# Designing a minibinder against a HicB family antitoxin

How can a small protein grip a surface where greasy side chains lie among charged ones? This site on a Bacillota HicB family antitoxin combines a β-strand edge, aromatic rings and many acidic residues. A partner must cover nonpolar surface while compensating polar groups for the water they lose.

Every structure and outcome here is a computed prediction, with no binding measurements behind it.

Target: MKDNVLEYKGYYTLIRYDAHARKLRGVINGIDDYVDFSSDQVENIEQEFHQAVDDYLEFCKEVGKEPCKVYKGVFNVRIQPKLHRELVRISEMNGETLNAVVEKALQNYVQSC

Starting design, a 79-residue minibinder: QRSERWILLIERSPNEYWFRVRSGGRSQALRAPGDGDSLAEFEEFVRRYFANLLAASASSDSSSAERRRAIERFLARLR

Computed backbone of the complex, before any changes:
């Protein structure tokens, strides 16, 4: 089963079908800048996404703007207080920062997928 | 076949807001003062500018709705 997510150079998009225009469409998700693209042919939509990302990066370079990053390594989560306490306890026992403990746990989870 | 695409870059400086738009290989820069008295006039100018751009576009319907939402989301951030 193939999902509708594409990724390229650290950017991602969700492809959707626009029945009115009879086109596949996407935007670059997760950034404050706006970039869109489309194709009326399924075989071309991934190339259109890649070209949209490349054009976005080139436009940023031309005008001297730092390209937005989707993944900055910083995000907010809400977890159970009991889990929070256990993570703090582990960090104290291991002499590591809470960030280091959490990152290690997340890396292990990602590797098990 | 050549695709139509929009790229809207958003910048902020202490006394100015910059928008740079690329559509079909053309690019323009839009600059507004950052003071409160000018912001309403800038918002109206931006709405008119994009309304004209959308009306002139070969892609007429549903991409226009998405682009309008992106513009509105951006303008809401100025407020």
């Amino acid at each position: 089963m193939k999902d509708n997510v594409l990724e390229y150079k650290g950017y991602y998009t969700l492809i959707r079908y626009d029945a009115h225009a009879r086109k596949l469409r996407g935007v670059i998700n997760g950034i404050d800048d706006y970039v869109d693209f489309s194709s009326d042919q399924v075989e071309n939509i991934e190339q259109e996404f890649h070209q949209a990302v490349d054009d976005y990066l080139e436009f940023c370079k031309e005008v001297g703007k730092e390209p937005c990053k989707v993944y900055k390594g910083v995000f907010n989560v809400r977890i159970q207080p009991k889990l929070h306490r256990e993570l703090v306890r582990i960090s104290e026992m291991n002499g590591e920062t809470l960030n280091a403990v959490v990152e290690k746990a997340l890396q292990n989870y990602v590797q098990s997928c | 076949q050549r695709s139509e695409r929009w790229i809207l870059l958003i910048e902020r400086s202490p006394n100015e807001y910059w928008f740079r738009v690329r559509s079909g290989g053309r690019s323009q820069a839009l600059r507004a003062p950052g003071d409160g008295d000018s912001l309403a006039e800038f918002e109206e100018f931006v709405r008119r500018y994009f309304a004209n751009l959308l009306a002139a576009s070969a892609s007429s319907d549903s991409s226009s709705a998405e682009r309008r939402r992106a513009i509105e989301r951006f303008l809401a951030r100025l407020r």

Substitutions are always in the binder. Each round is compared with the parent sequence, meaning the best design up to that point.

## Round 1: W6M

In the binder's first strand, W6 rests against target Y34 and hydrogen-bonds to target D36 through its backbone. Is W6M likely to strengthen binding?

No, it is probably neutral, and the parent stays. Methionine gives up the Y34 contact but preserves the backbone bonds, suggesting that the main chain matters more here than the ring.

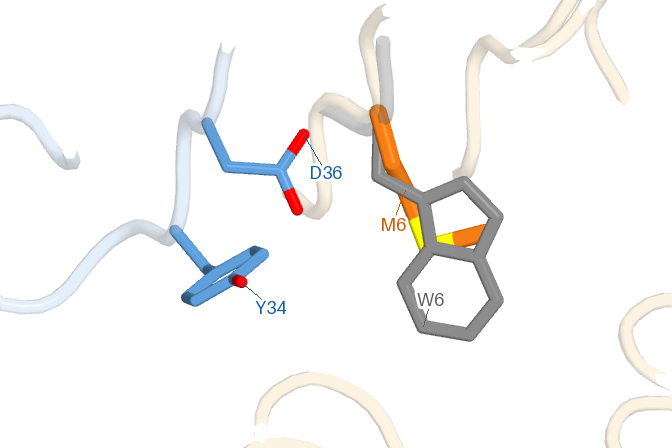
W6M beside target Y34 and D36, with the old side chain gray, the new one orange and target residues blue. These views use one predicted model apiece and draw its polar contacts as dashes; the text goes by what most predictions agree on, which may be fewer bonds.

## Round 2: L8P

Binder L8, in the same strand, pairs its backbone with that of target Y34 and leans on its side chain. Is the L8P variant a poorer binder than the parent sequence?

Yes, it is predicted to be far poorer, and it is dropped. The variant cannot be placed reliably on the target. Proline lacks an amide hydrogen and distorts strands, so it probably disrupts the pairing.

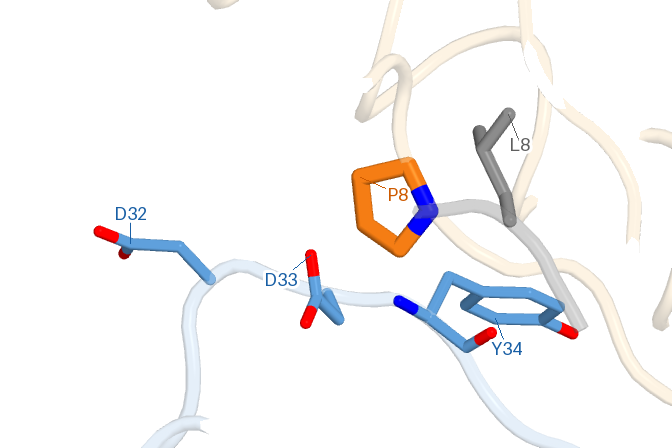
L8P laid onto the earlier design's pose, with target D32, D33 and Y34.

## Round 3: R5Y

Binder loop residue R5 forms salt bridges with target E48 and D55 and lies along Q51 and A52. What is the net effect of R5Y on binding?

A net loss is predicted, so arginine stays. Tyrosine only grazes target D36, the binder shifts, and its second helix loses contacts with target R16, Y34 and D32. A neutral ring apparently cannot replace a positive charge in this acidic spot.

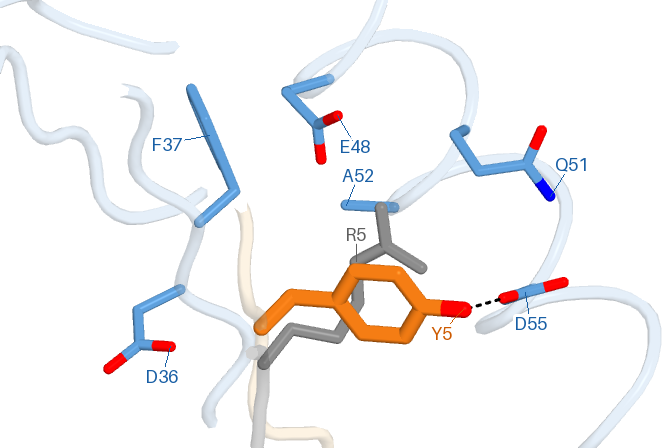
R5Y with target D36, F37, E48, Q51, A52 and D55.

## Round 4: E11L

Binder E11, further along the first strand, rests against target K65. Would you expect E11L to help this binder engage the target?

No, it should hinder engagement, and it is not kept. The binder adopts a different pose, with L11 against target D33, Y56, F59, C60 and K65, the patch that binder L9 occupies in the parent. The added leucine may compete for that patch and pull the strand out of register.

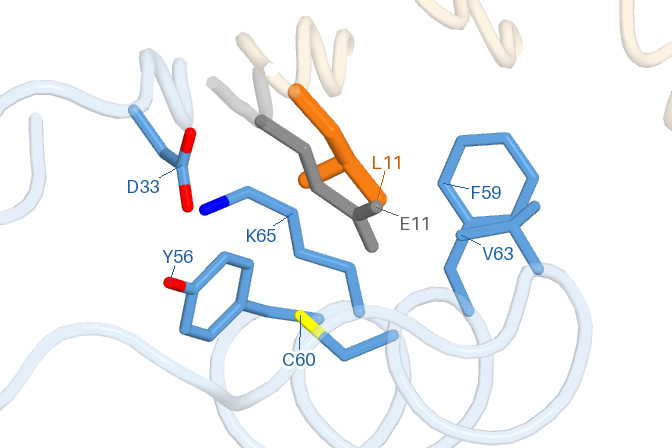
E11L with target D33, Y56, F59, C60, V63 and K65, the old binder laid onto the new pose.

## Round 5: N15S

Binder N15 sits in a loop and makes no consistent contact with the target. Is N15S likely to strengthen binding?

No, it is probably neutral, and the parent stays. Serine does not engage the target either, as suits an exchange of small polar residues away from the interface. Binder S3 and R22 lose their links to target E48 and D55, respectively, at no evident cost.

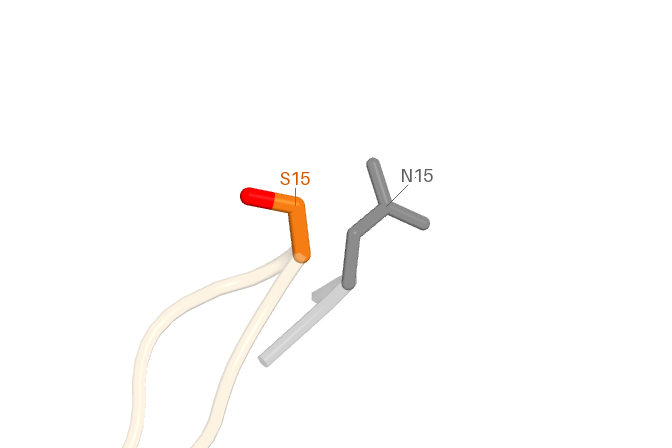
N15S, with no target residue close enough to be drawn.

## Round 6: V21M+F74Q

Binder V21, in the second strand, just brushes target F59, while F74, in the second helix, has no lasting target contact. Is the V21M+F74Q variant a poorer binder than the parent sequence?

No, it is predicted to be better, and it becomes the parent. M21 still only brushes F59, but Q74 hydrogen-bonds to the backbone of target D32, which phenylalanine's side chain cannot do. Some polar contacts disappear, including binder I10's backbone bond to target D33. The new bond may help, but neither substitution is tested alone.

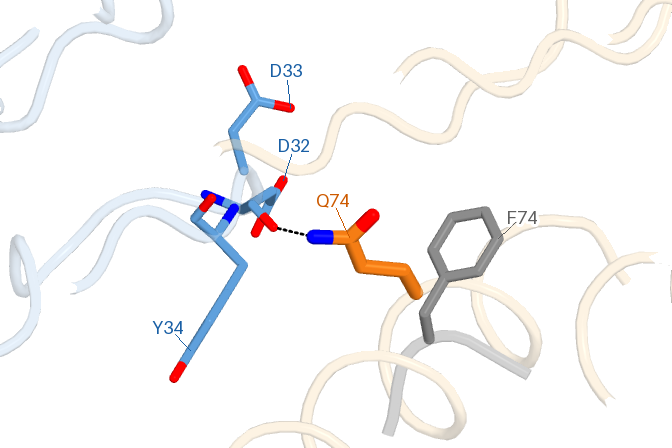
F74Q with target D32, D33 and Y34.

## Round 7: W6M

In the new parent, binder W6 still touches target Y34 and bonds to target D36 through its backbone. What is the net effect of W6M in this setting?

No net effect is predicted, and tryptophan stays. Again the Y34 contact goes while the D36 bonds hold, supporting the idea that this position works mainly through its backbone.

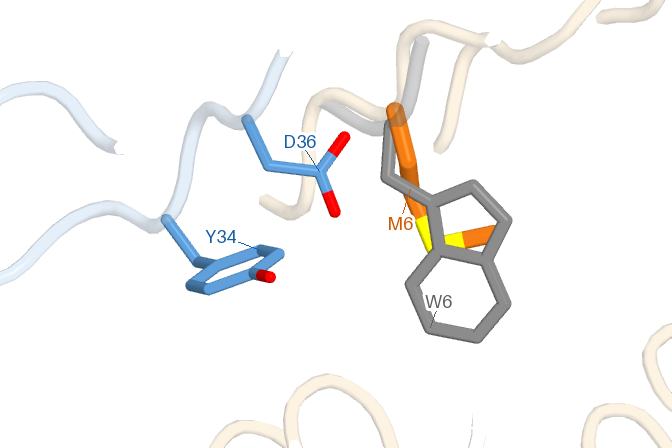
W6M in the updated binder, with target Y34 and D36.

## Round 8: S63V

Binder S63, in the second helix, lies against target R25. Would you expect S63V to help this binder engage the target?

Yes, it should help, and the variant becomes the parent. Valine keeps the contact, and binder E66 gains a salt bridge to R25. A nonpolar side chain may fit better against arginine's hydrocarbon stem and position it for that bridge. The predicted gain comes even though binder R67 now lies near the like-charged R25 and binder W6 leaves target Y34.

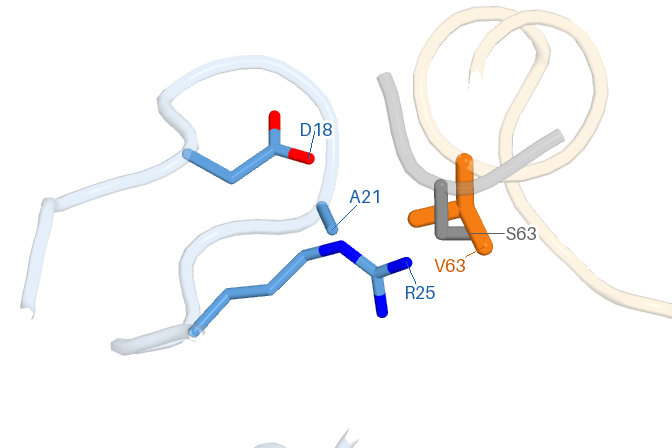
S63V with target D18, A21 and R25.

## Round 9: L9Y+S60N

Binder L9, in the first strand, nestles among target D33, Y56, F59, C60 and K65, and binder loop residue S60 touches target A21. Is L9Y+S60N likely to strengthen binding?

No, it probably weakens it greatly, and both are discarded. Y9 reaches target V63 but loses Y56 and C60, N60 merely skims target H20, and binder E11 parts from target K65. Tyrosine may be too large for the leucine's niche, though the loop substitution could share the blame.

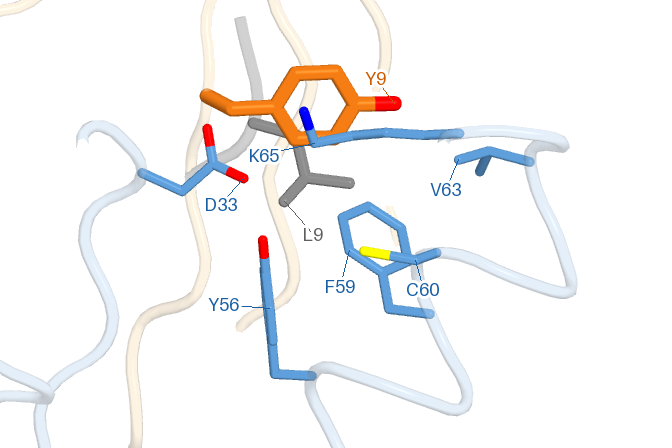
L9Y with target D33, Y56, F59, C60, V63 and K65.

## Round 10: Q1S

Q1, at the binder's N-terminus, makes only glancing contact with target D40. Is the Q1S variant a poorer binder than the parent sequence?

Yes, it is predicted to be poorer, so glutamine stays. S1 settles against target Q41, and its neighbours gain hydrogen bonds to target S39 and D40. Meanwhile binder L8 loses its side-chain contact with target Y34, L9 leaves target C60, and Q74 loses its bond to target D32. New contacts at the tip may come at the expense of the central fit.

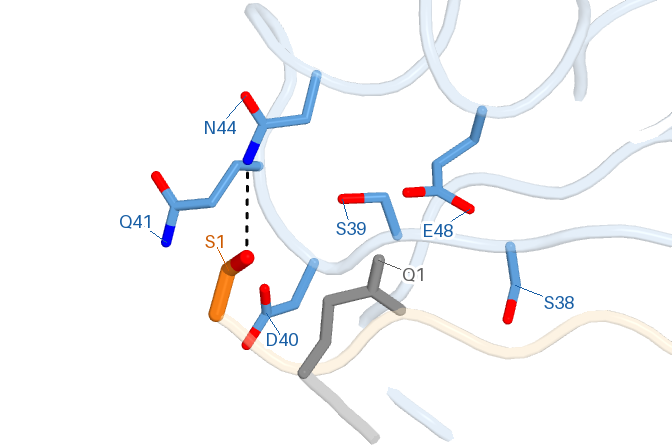
Q1S with target S38, S39, D40, Q41, N44 and E48.

## Round 11: R20Y

Binder R20, in the second strand, lies across target F59 and V63. What is the net effect of R20Y on binding?

No net effect is predicted, and the parent stays. Tyrosine covers the same residues, although binder E11 loses touch with target K65. One bulky side chain seems to serve as well as another, so the positive charge appears dispensable.

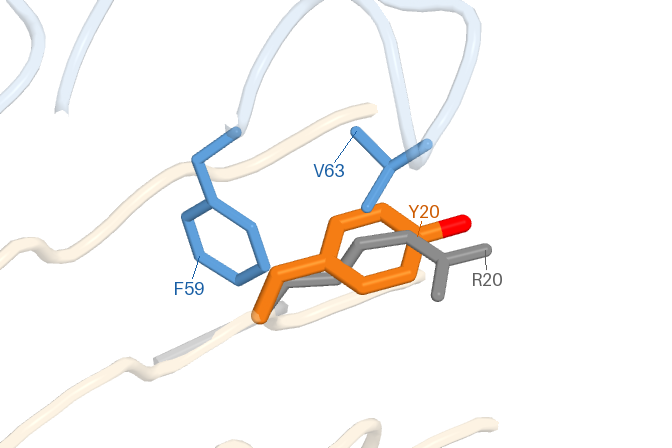
R20Y with target F59 and V63.

## Round 12: R20A

The parent still has R20 spanning target F59 and V63. Would you expect R20A to help this binder engage the target?

Yes, it should help, and the variant becomes the parent. Alanine touches only F59, while binder E11 gains a salt bridge to target K65, despite also nearing the acidic D33. Binder W6 returns to target Y34, though L9 loses target C60 and Q74 its bond to target D32. Since tyrosine also removes the charge without a gain, the benefit probably involves less bulk, which may let neighbours settle.

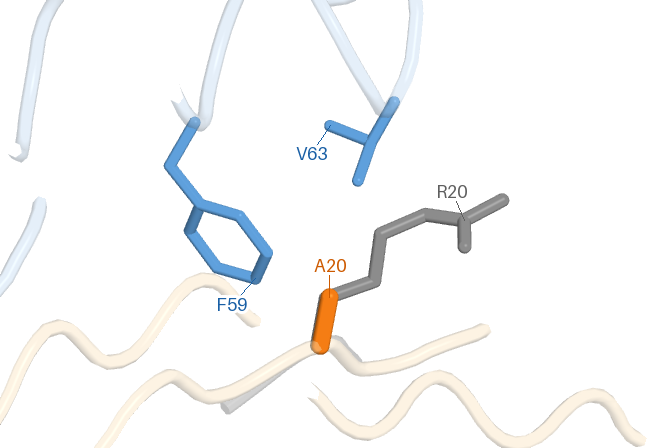
R20A with target F59 and V63.

## Round 13: S3G+Q74S

Binder loop residue S3 hydrogen-bonds to target E48, and Q74 now only skirts target D32, D33 and Y34. Is S3G+Q74S likely to strengthen binding?

No, it is probably neutral, and neither is kept. G3 has no persistent target contact, S74 grazes D32, and binder R77 gains a hydrogen bond to the D32 backbone. Neither original side chain seems essential, although opposing effects could cancel.

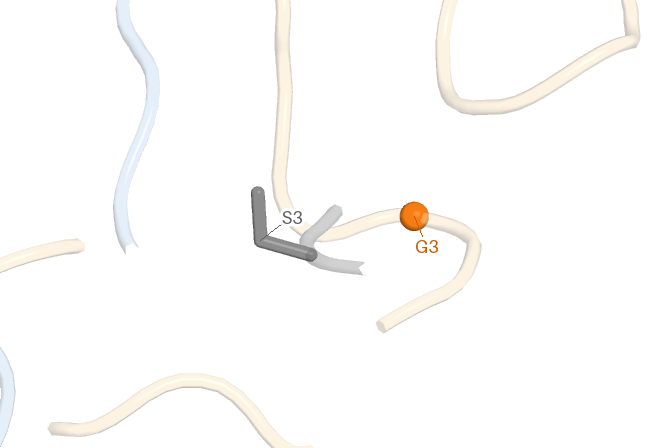
S3G, with the old binder laid onto the new pose and no target residue close enough to be drawn.

## Round 14: E4D

Binder E4, in the N-terminal loop, lightly touches target D36. Is the E4D variant a poorer binder than the parent sequence?

No, it is predicted to be equivalent, and the parent stays. Aspartate makes only faint contact with target D36, F37 and S38. Shortening a loosely engaged side chain while keeping its charge probably changes little.

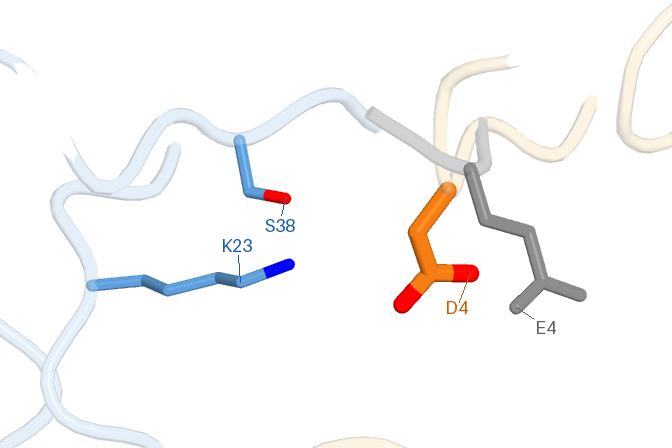
E4D with target K23 and S38.

## Round 15: L8K

Binder L8 still meets target Y34 with both backbone and side chain. What is the net effect of L8K on binding?

A large net loss is predicted, and leucine stays. No dependable bound arrangement emerges. Unlike proline, lysine can make normal strand hydrogen bonds, so the side chain appears to matter too. Burying a charge beside the aromatic ring is probably costly.

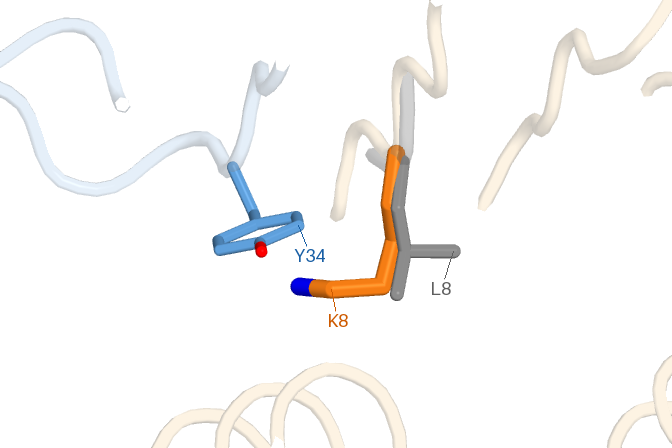
L8K with target Y34.

## Round 16: S60W+R77L

Binder S60 touches target A21, and R77, near the end of the second helix, rests against target D32. Would you expect S60W+R77L to help this binder engage the target?

No, it should hinder engagement, and both are discarded. W60 finds no stable contact, while L77 stays against D32. Binder R73 gains a bond to the D32 backbone, but the salt bridges from binder E11 to target K65 and binder E66 to target R25 disappear. Tryptophan may fit the loop poorly, or leucine may be a poor neighbour for aspartate; their effects cannot be separated.

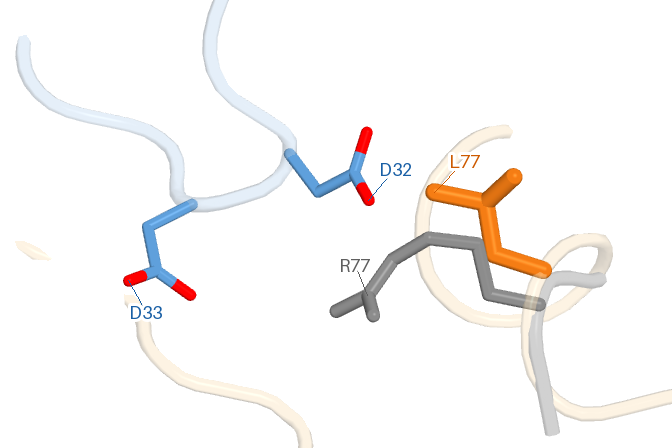
R77L with target D32 and D33.

## Round 17: I7M

Binder I7, in the first strand, fits among target V35, D55, Y56 and F59. Is I7M likely to strengthen binding?

No, it probably weakens it, so isoleucine stays. Methionine reaches the same residues, but binder S3, R22 and E66 lose contacts with target E48, D55 and Y34, respectively. The local contacts do not explain the decline; perhaps β-branched isoleucine holds the strand more firmly than flexible methionine.

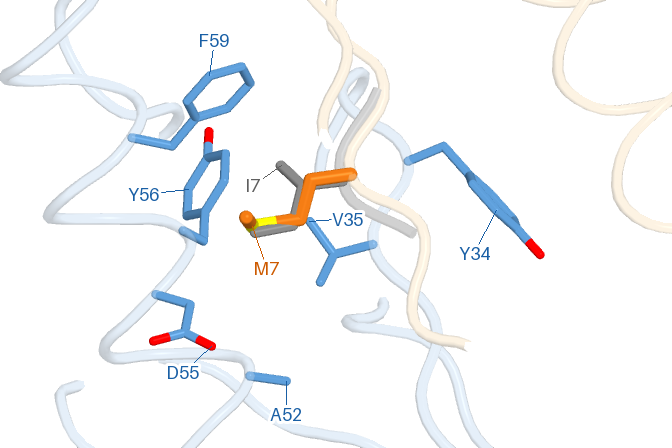
I7M with target Y34, V35, A52, D55, Y56 and F59.

## What this target wants from a binder

The best design carries V21M+F74Q+S63V+R20A. It is predicted to bind far better than the starting design, with a confidently modelled interface.

Final sequence: QRSERWILLIERSPNEYWFAMRSGGRSQALRAPGDGDSLAEFEEFVRRYFANLLAASASSDSVSAERRRAIERQLARLR

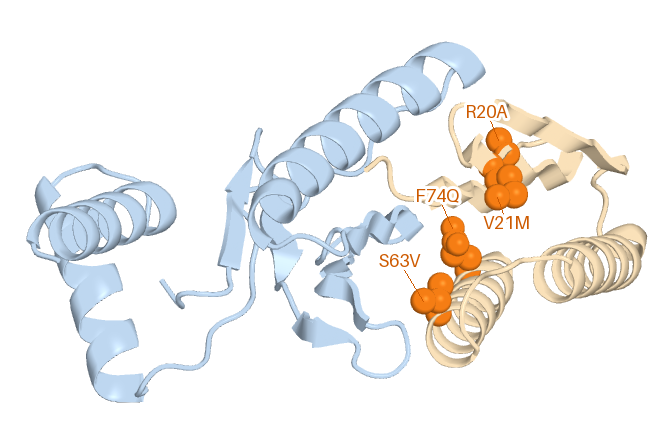
The whole final complex, with the target pale blue, the binder pale orange and side chains that differ from the start as orange spheres.

The predictions favor a binder strand whose positions 6 and 8 pair with the backbone of target D36 and Y34. Position 6 accepts tryptophan or methionine. Positions 7 to 9 do best, among the residues tried, with branched nonpolar side chains: I7 against target V35, Y56 and F59, L8 against Y34, and L9 against Y56 and F59.

Around this core, the models favor complementary charges: binder R5 with target E48 and D55, and E11 with target K65. The final model also pairs binder R22 with target D55 and E62, E66 with target R16 and R25, and R67 with target D36, though these binder positions are never varied. Small nonpolar residues are preferred at binder position 20, beside target F59, and position 63, beside target R25.

The predictions argue against proline or lysine at binder position 8, tyrosine at 5, methionine at 7, leucine at 11 and serine at 1. Larger residues at 9 and 60 are suspect, but are tested only in combinations. Extra contacts at the edge are no guarantee of better predicted binding when the central strand loses its fit.